Q: What is the target, and where does the binder sit on it?

A: The target is listed as Complexin-2 from Eubacterium, and the sequence may cover just one domain. The binder, a 126-residue nanobody, is modelled against a mostly helical site that mixes nonpolar and charged side chains.

Q: Here is the target sequence: MNKFITVYNIMLFVWHAVSEYKDRDISDDAVCEEMVRELNGICRAYPEEHEKSLVRTIATAIMEYIYEK

And here is the starting nanobody: QVQLQESGGGLVQAGGSLRLSCAASGGLIRFYTMAWFRQAPGKAREFAAGISPSGSRTDYEDSVKGRFTISRDNAKNTMYLQMNSLKPEDTAVYYCAALFLRDSDDLSVQDEYYYWGKGTQVTVSS

Here is the predicted structure of the unmutated complex.
């Protein structure tokens, strides 16, 4: 059951970080760097490598879906 | 899955210049820390230059500082390495590499890079 809560929290944190930028221009390098920095903060909050890997995977999938045409 | 392809390598006389390109597909490099690593014959692969997602931070191996310039054009999804004042010791296969969500502030940590190109040969003759 701990893993279910972890997955939920990672999805929630990534969603919150990405959603803050829905009305921002991420082609602006400063805005993009700010968003990546927030996502890095989520990744650093999880000490286990498999948890970091999950953060990276979820964030990558969401970013590619939202921003790739 | 980001896929990386290097180009621009070749044979050049000492003192000459080359510009390497790393074109990316399958993902947007503006989210990635990018780097060039190089491997000389019979040596371990080593860091040459690294660049943050925005390009605001760059770092260089001491032996290339002042001669090499890393840059990126996020709109073209391409990273570059301008190599000036080339020396025979710069002879190596050059690899581009990419990393999302960096765990440390050190751009030179080879084991953190997830995506790698196949490499391009640079040969500098005396």
């Amino acid at each position: 059951m701990n893993k279910f809560i972890t997955v939920y929290n990672i999805m929630l944190f990534v969603w919150h970080a990405v959603s803050e930028y829905k009305d921002r221009d991420i082609s602006d390098d400063a805005v993009c760097e700010e968003m990546v920095r927030e996502l890095n903060g989520i990744c650093r909050a999880y000490p286990e490598e498999h948890e970091k890997s999950l953060v990276r995977t979820i964030a990558t999938a969401i970013m590619e879906y939202i921003y790739e045409k | 899955q980001v896929q990386l392809q290097e180009s621009g390598g070749g044979l050049v006389q000492a003192g000459g210049s080359l510009r390497l390109s790393c074109a990316a597909s399958g993902g947007l490099i503006r989210f990635y820390t990018m780097a060039w690593f190089r491997q000389a014959p019979g040596k371990a692969r080593e860091f040459a230059a690294g660049i943050s997602p925005s390009g605001s931070r760059t770092d260089y191996e001491d032996s290339v500082k002042g001669r090499f310039t890393i840059s990126r054009d996020n709109a073209k999804n391409t990273m570059y390495l301008q190599m000036n004042s080339l020396k025979p010791e710069d002879t190596a296969v050059y690899y581009c590499a990419a990393l999302f969500l960096r765990d440390s502030d050190d751009l030179s940590v080879q084991d953190e890079y997830y995506y790698w190109g196949k490499g391009t040969q640079v040969t500098v003759s005396s």

How do they meet?

A: All structures and shifts in binding discussed here come from computation, not from measurement. Numbering runs sequentially along each chain rather than following an antibody scheme. The nanobody's CDR1 lies against target C32, V36, M63 and Y67, and CDR2 meets the acidic D29 and E33. CDR3 covers target L39, N40, C43, A59 and T60, along with the basic R44, K52 and R56. Each step makes a change to the parent, meaning the best nanobody so far.

Q: What does L101Y do in CDR3?

A: The parent's leucine rests against target L39, N40, C43, V55 and R56, and its backbone hydrogen-bonds to R56. With tyrosine, predicted affinity decreases. The variant has no reliable pose, so it is only an inference that the ring is too bulky here.

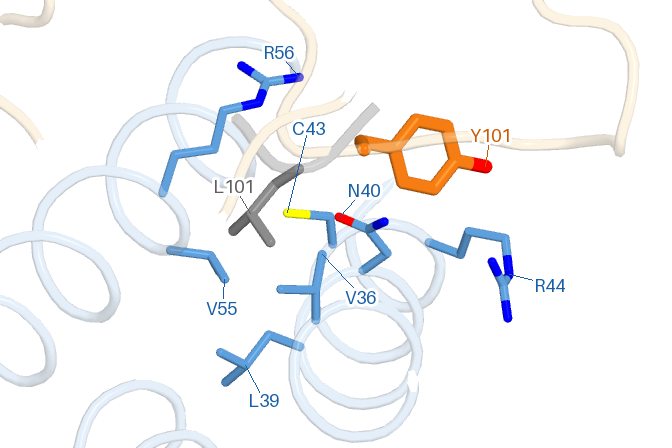
L101Y near target V36, L39, N40, C43, R44, V55 and R56, with the old side chain gray, the new one orange and target residues blue. These views use one predicted model apiece and draw its polar contacts as dashes; only those that persist from model to model count as bonds in the text.

Q: And S54K, in CDR2?

A: The serine touches target D29 and E33 and hydrogen-bonds to E33. Computed binding goes down sharply, and the variant cannot be placed with confidence. Lysine might seem a natural partner for those acids, but the spot may need a short hydrogen-bond donor more than a positive charge.

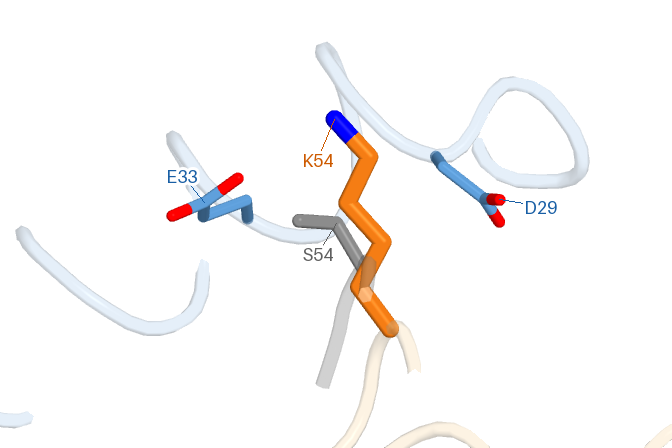
S54K beside target D29 and E33.

Q: What about L101H?

A: This replaces the same leucine, lying between target L39, C43, R56 and their neighbors. Predicted affinity decreases. No dependable pose emerges, though a flat, polar ring plausibly fits less well than a branched hydrocarbon.

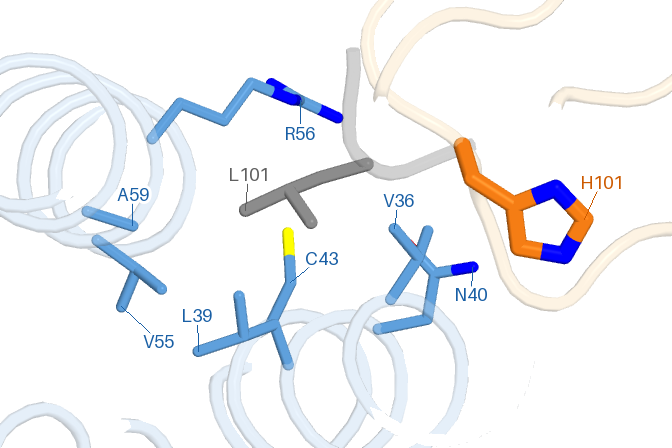
L101H laid onto the parent's pose, with target V36, L39, N40, C43, V55, R56 and A59.

Q: How does F31L fare in CDR1?

A: The phenylalanine sits on a largely nonpolar patch formed by target C32, V36, M63 and Y67. Computed binding goes down with leucine. Its contacts are uncertain, but it may be too small to cover the patch as the ring does.

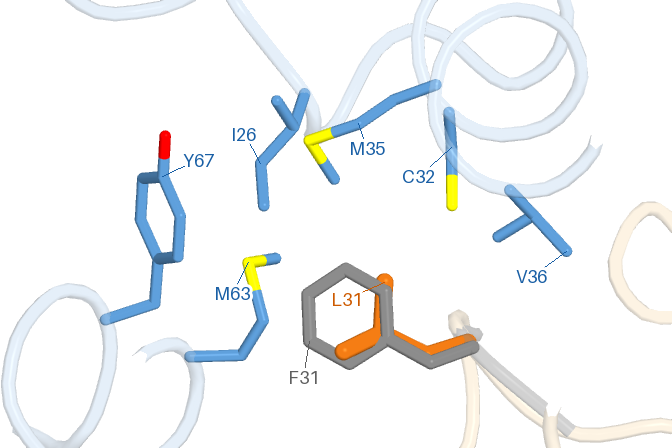
F31L among target I26, C32, M35, V36, M63 and Y67.

Q: What happens with P53I, in CDR2?

A: The proline only grazes target V36. Predicted affinity increases, and this variant becomes the parent. Isoleucine settles against target C32, E33 and V36, probably filling space that proline leaves open. Elsewhere, binder R30 gains a hydrogen bond to the backbone of target I26, and binder F100 reaches target V36.

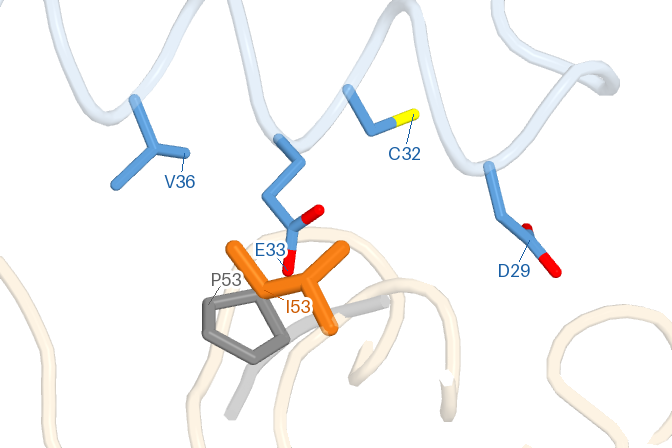
P53I with target D29, C32, E33 and V36.

Q: On that parent, what does F31N do?

A: Here the ring contacts target I26, C32, V36, M63 and Y67. There is a large decrease in predicted affinity, with no trustworthy pose. Taken together with leucine, this suggests that the patch prefers a large nonpolar side chain, and asparagine is small and polar.

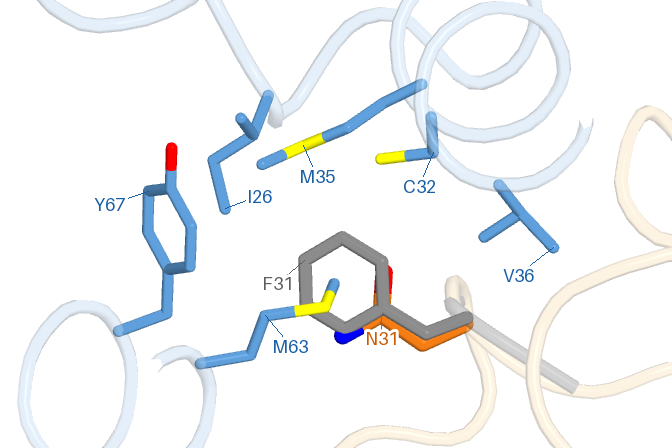
F31N laid onto the parent's pose, with target I26, C32, M35, V36, M63 and Y67.

Q: And Y114Q, in CDR3?

A: The tyrosine leans on target R56 and hydrogen-bonds to it. Computed binding goes up, so Y114Q is carried forward with P53I. Glutamine hardly reaches R56, but the backbone of binder F100 now bonds to that arginine, and binder L101 gains contact with target C43. Removing the ring may let CDR3 seat better, even though F100 leaves target V36 and binder R102 nears the like-charged target R44.

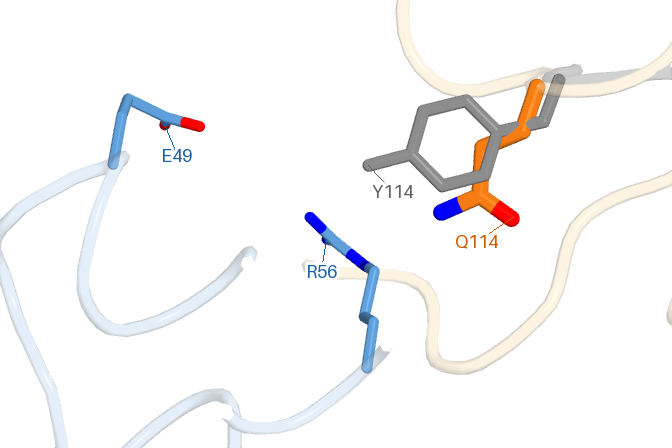
Y114Q with target E49 and R56.

Q: What comes of S52D, in CDR2?

A: The serine just brushes target E33. Predicted affinity decreases steeply. Aspartate finds no stable partner, and binder F31, I53 and S54 lose their packing against target V36, E33 and D29, respectively. Repulsion from the acidic patch is a likely cause.

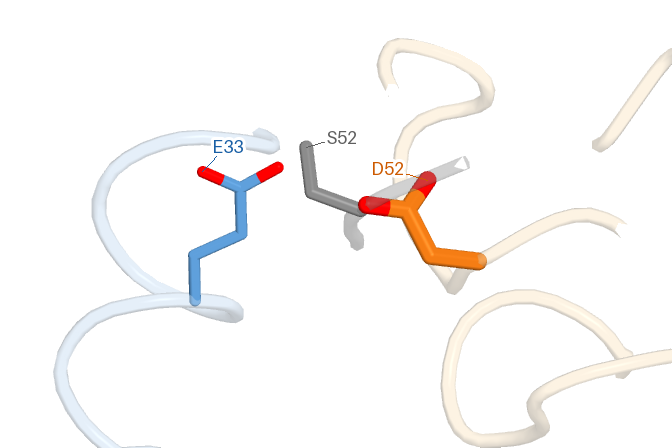
S52D beside target E33.

Q: How about R102L, in CDR3?

A: The arginine's backbone hydrogen-bonds to target N40, while its charge lies close to target R44. Computed binding goes down a long way. Leucine only skims target N40, C43 and R56, without that bond, and binder L28, F31 and I53 each lose some packing. Any relief from repulsion seems outweighed by a shift across the interface.

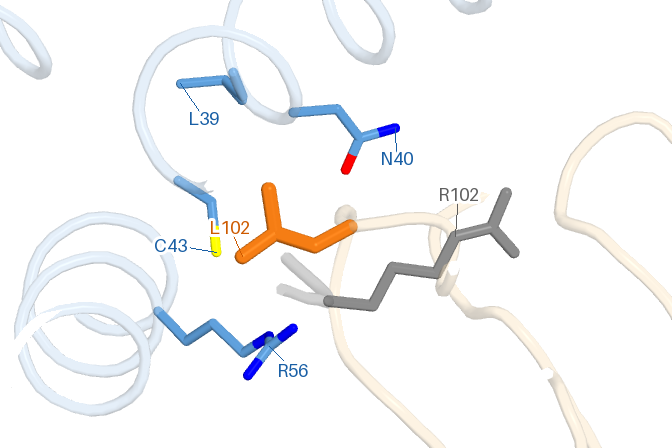
R102L with the parent laid onto the new pose, showing target L39, N40, C43 and R56.

Q: And R102V?

A: The change again replaces the arginine that bonds to target N40 and sits near R44. Predicted affinity decreases greatly. Valine makes only glancing contact with target V36, N40 and R56. Binder L101 trades target C43 for V36, and both F100 and L101 lose their backbone bonds to target R56. Arginine may support a loop shape that neither nonpolar replacement preserves.

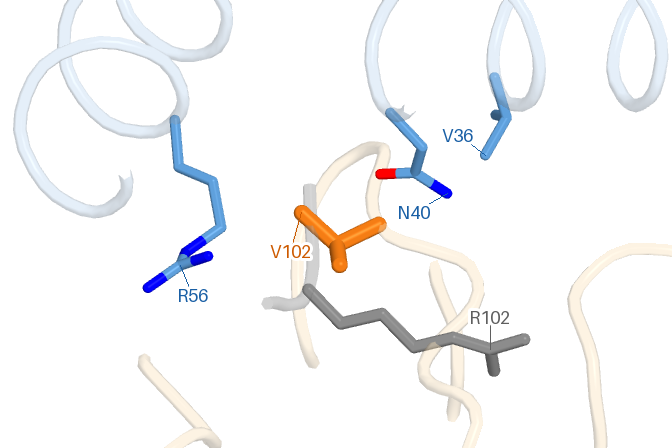
R102V with the parent laid onto the new pose, showing target V36, N40 and R56.

Q: What does F100H do in the same loop?

A: The phenylalanine covers target A59, T60 and M63, with its backbone bonded to R56. Computed binding goes down markedly. Histidine touches R56 and T60 but gives up A59, M63 and the backbone bond. CDR1 also shifts toward target E64. The smaller, more polar ring probably suits this nonpolar stretch poorly.

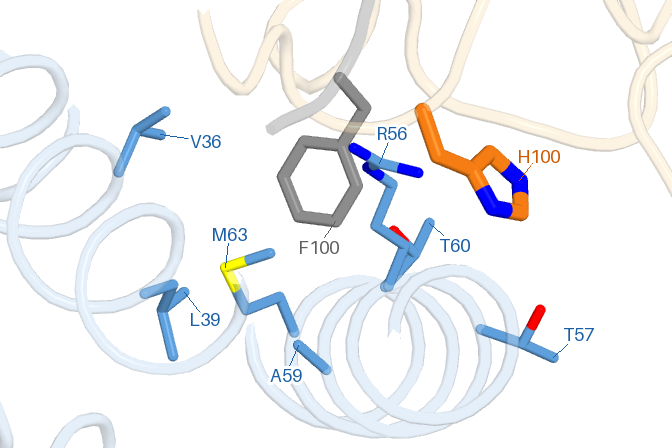
F100H among target V36, L39, R56, T57, A59, T60 and M63.

Q: What about S52N?

A: This is the serine at the edge of target E33. Predicted affinity is essentially unchanged, and the parent stays. Asparagine hydrogen-bonds to E33 while binder S54 loses contact with target D29, so the effects may cancel. Since asparagine is about the size of aspartate, charge looks like the problem with S52D.

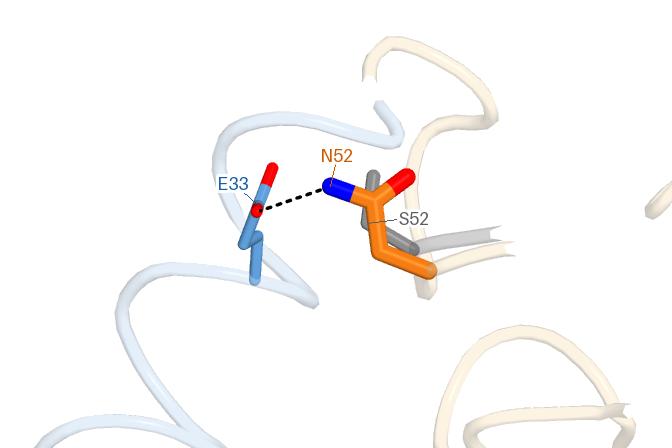
S52N beside target E33.

Q: How does L101E fare?

A: In this parent the leucine contacts target L39, N40, C43 and R56, and its backbone bonds to R56. Computed binding goes down. Glutamate keeps C43 and forms a salt bridge with target K52, while binder D105 pairs with target R37. These gains apparently fail to repay the leucine's lost packing and the lost backbone bonds to R56.

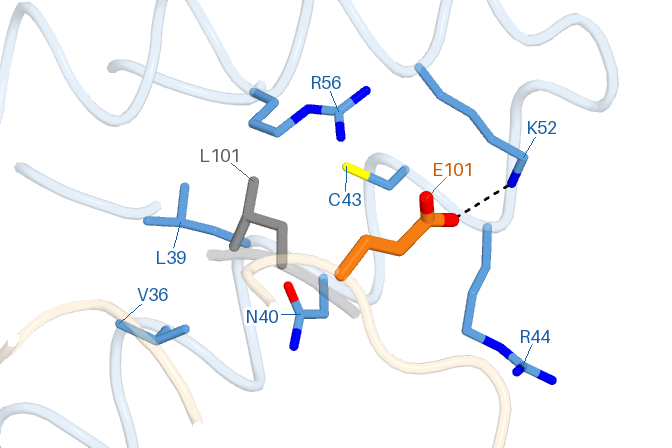
L101E with target V36, L39, N40, C43, R44, K52 and R56.

Q: And R30Q, in CDR1?

A: The arginine hydrogen-bonds to the backbone of target I26 and lies against C32. Predicted affinity decreases. Glutamine keeps both interactions, so the contacts do not explain the result. The positive charge might matter near this acidic part of the target.

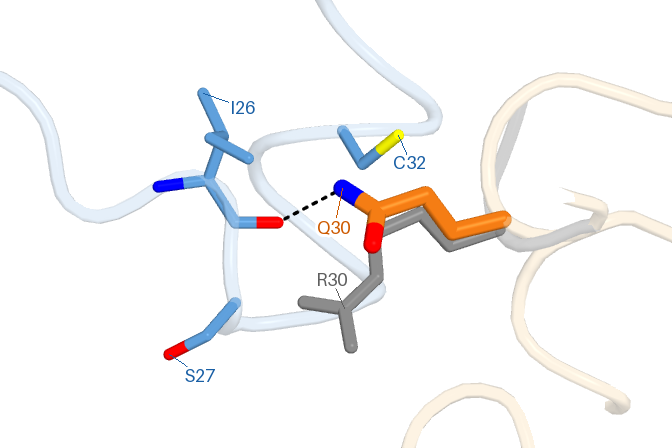
R30Q with target I26, S27 and C32.

Q: What happens with R30L?

A: The same arginine, touching target I26 and C32, becomes leucine. Computed binding goes down sharply, and the pose is uncertain. Leucine has neither the charge nor a side-chain hydrogen-bond donor, which could explain why it costs more than glutamine.

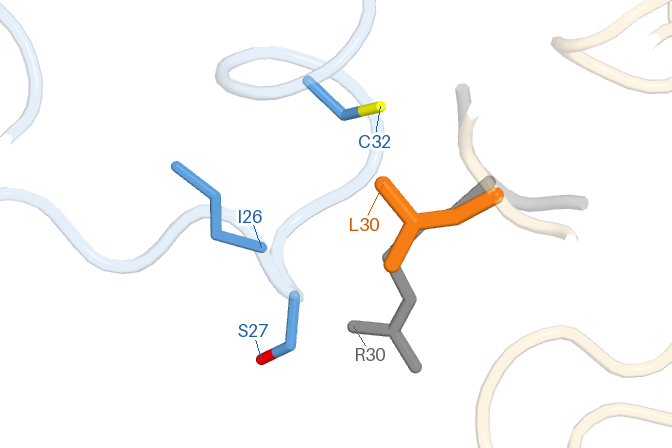
R30L with target I26, S27 and C32.

Q: What about D103Q, in CDR3?

A: The aspartate forms a salt bridge with target K52 and a backbone hydrogen bond to R44, and it sits near the target's acidic E49. Predicted affinity increases, and D103Q joins the parent. Glutamine rests on target C43 and R44 and hydrogen-bonds to K52 and the R44 backbone. A neutral amide probably keeps useful polar contacts while avoiding repulsion from E49. Target R44 also loses both its salt bridge with binder D105 and its close approach to binder R102.

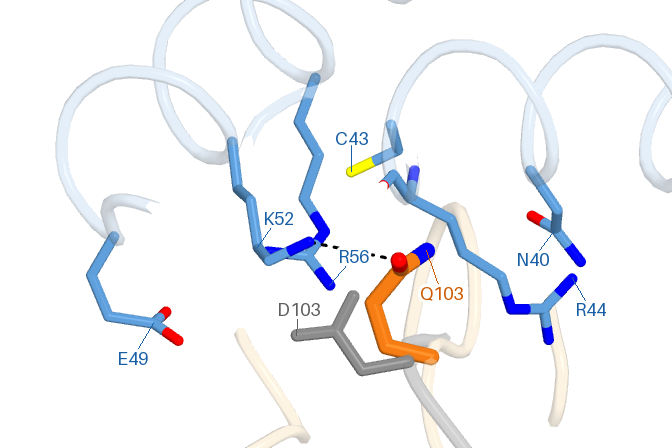
D103Q among target N40, C43, R44, E49, K52 and R56.

Q: What does S54G do?

A: The parent's serine hydrogen-bonds to target E33. With glycine, computed binding goes down substantially. The position now scarcely meets target D29 or E33, and binder F31 and I53 lose contact with target V36 and E33, respectively. The missing hydroxyl and a more flexible loop may both contribute.

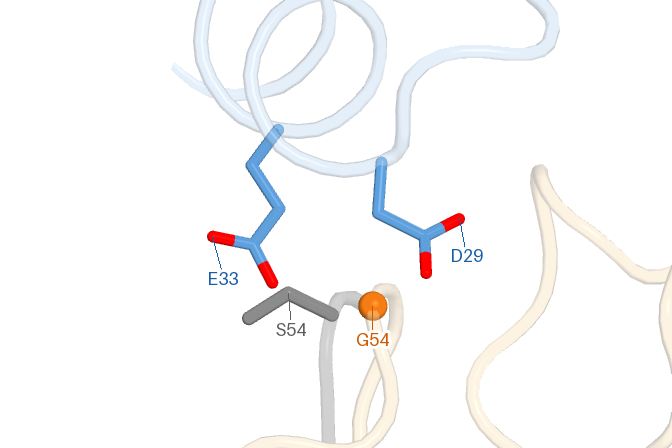
S54G beside target D29 and E33.

Q: And F100L?

A: The ring now spans target R56, A59, T60 and M63, with the backbone bonded to R56. Predicted affinity decreases by a wide margin. Leucine retains the bond but packs only against T60, and binder F31 loses target V36. Alongside histidine, this suggests that the position needs both reach and nonpolar character.

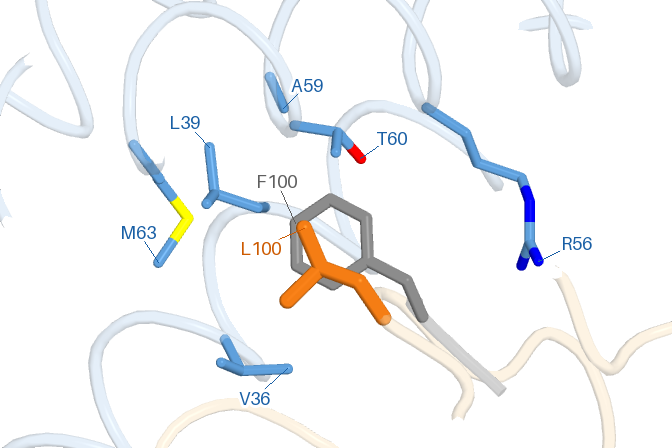
F100L among target V36, L39, R56, A59, T60 and M63.

Q: How does S54E turn out?

A: It replaces the serine bonded to target E33. Computed binding goes down heavily, with no reliable pose to inspect. Repulsion from target D29 and E33 is plausible, but lysine and glycine fare badly too, so serine's particular size and hydroxyl are the likelier common thread.

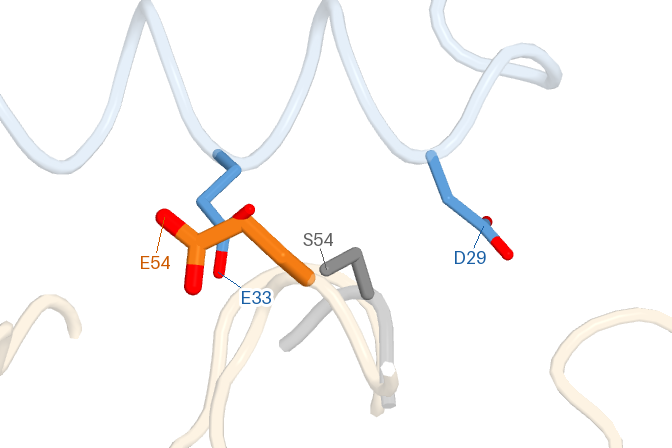
S54E laid onto the parent's pose, with target D29 and E33.

Q: Which design is best overall?

A: The one carrying P53I, D103Q and Y114Q. Its predicted affinity is far higher than the starting design's, and its interface is modelled with moderate confidence. Its sequence is: QVQLQESGGGLVQAGGSLRLSCAASGGLIRFYTMAWFRQAPGKAREFAAGISISGSRTDYEDSVKGRFTISRDNAKNTMYLQMNSLKPEDTAVYYCAALFLRQSDDLSVQDEYQYWGKGTQVTVSS

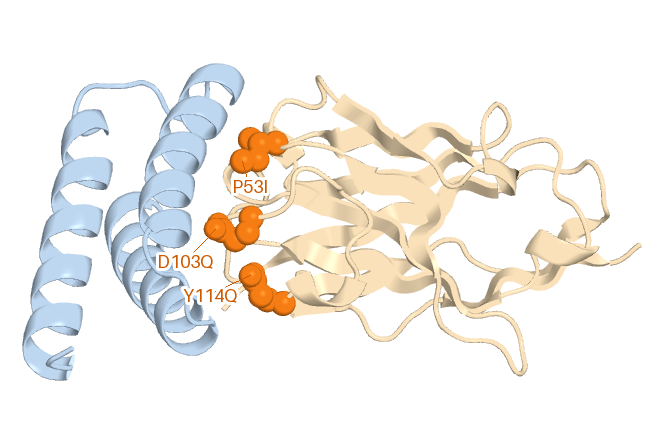
The whole final complex, with the target pale blue, the binder pale orange and the side chains that differ from the start as orange spheres.

Q: So what does this target want from a binder?

A: The predictions favor a nonpolar core on the binder: phenylalanine at 31 against target C32, V36, M63 and Y67, phenylalanine at 100 over target A59, T60 and M63, leucine at 101 by target L39 and C43, and isoleucine at 53 reaching target C32 and V36.

Around that core, they favor binder R30 bonded to the backbone of target I26, serine at 54 for target E33, and arginine at 102, in a stretch of CDR3 whose backbone bonds to target N40, R44 and R56. Glutamine is preferred to aspartate at 103, where the target's charges are mixed, and to tyrosine at 114, where it may leave the loop more room.

They argue against smaller or more polar replacements for either phenylalanine, polar rings or an acid at 101, acids at 52 or 54, lysine or glycine at 54, and the neutral replacements tried for either arginine. A new salt bridge or hydrogen bond does not by itself raise predicted affinity here, so judge each one by what the rest of the interface gives up.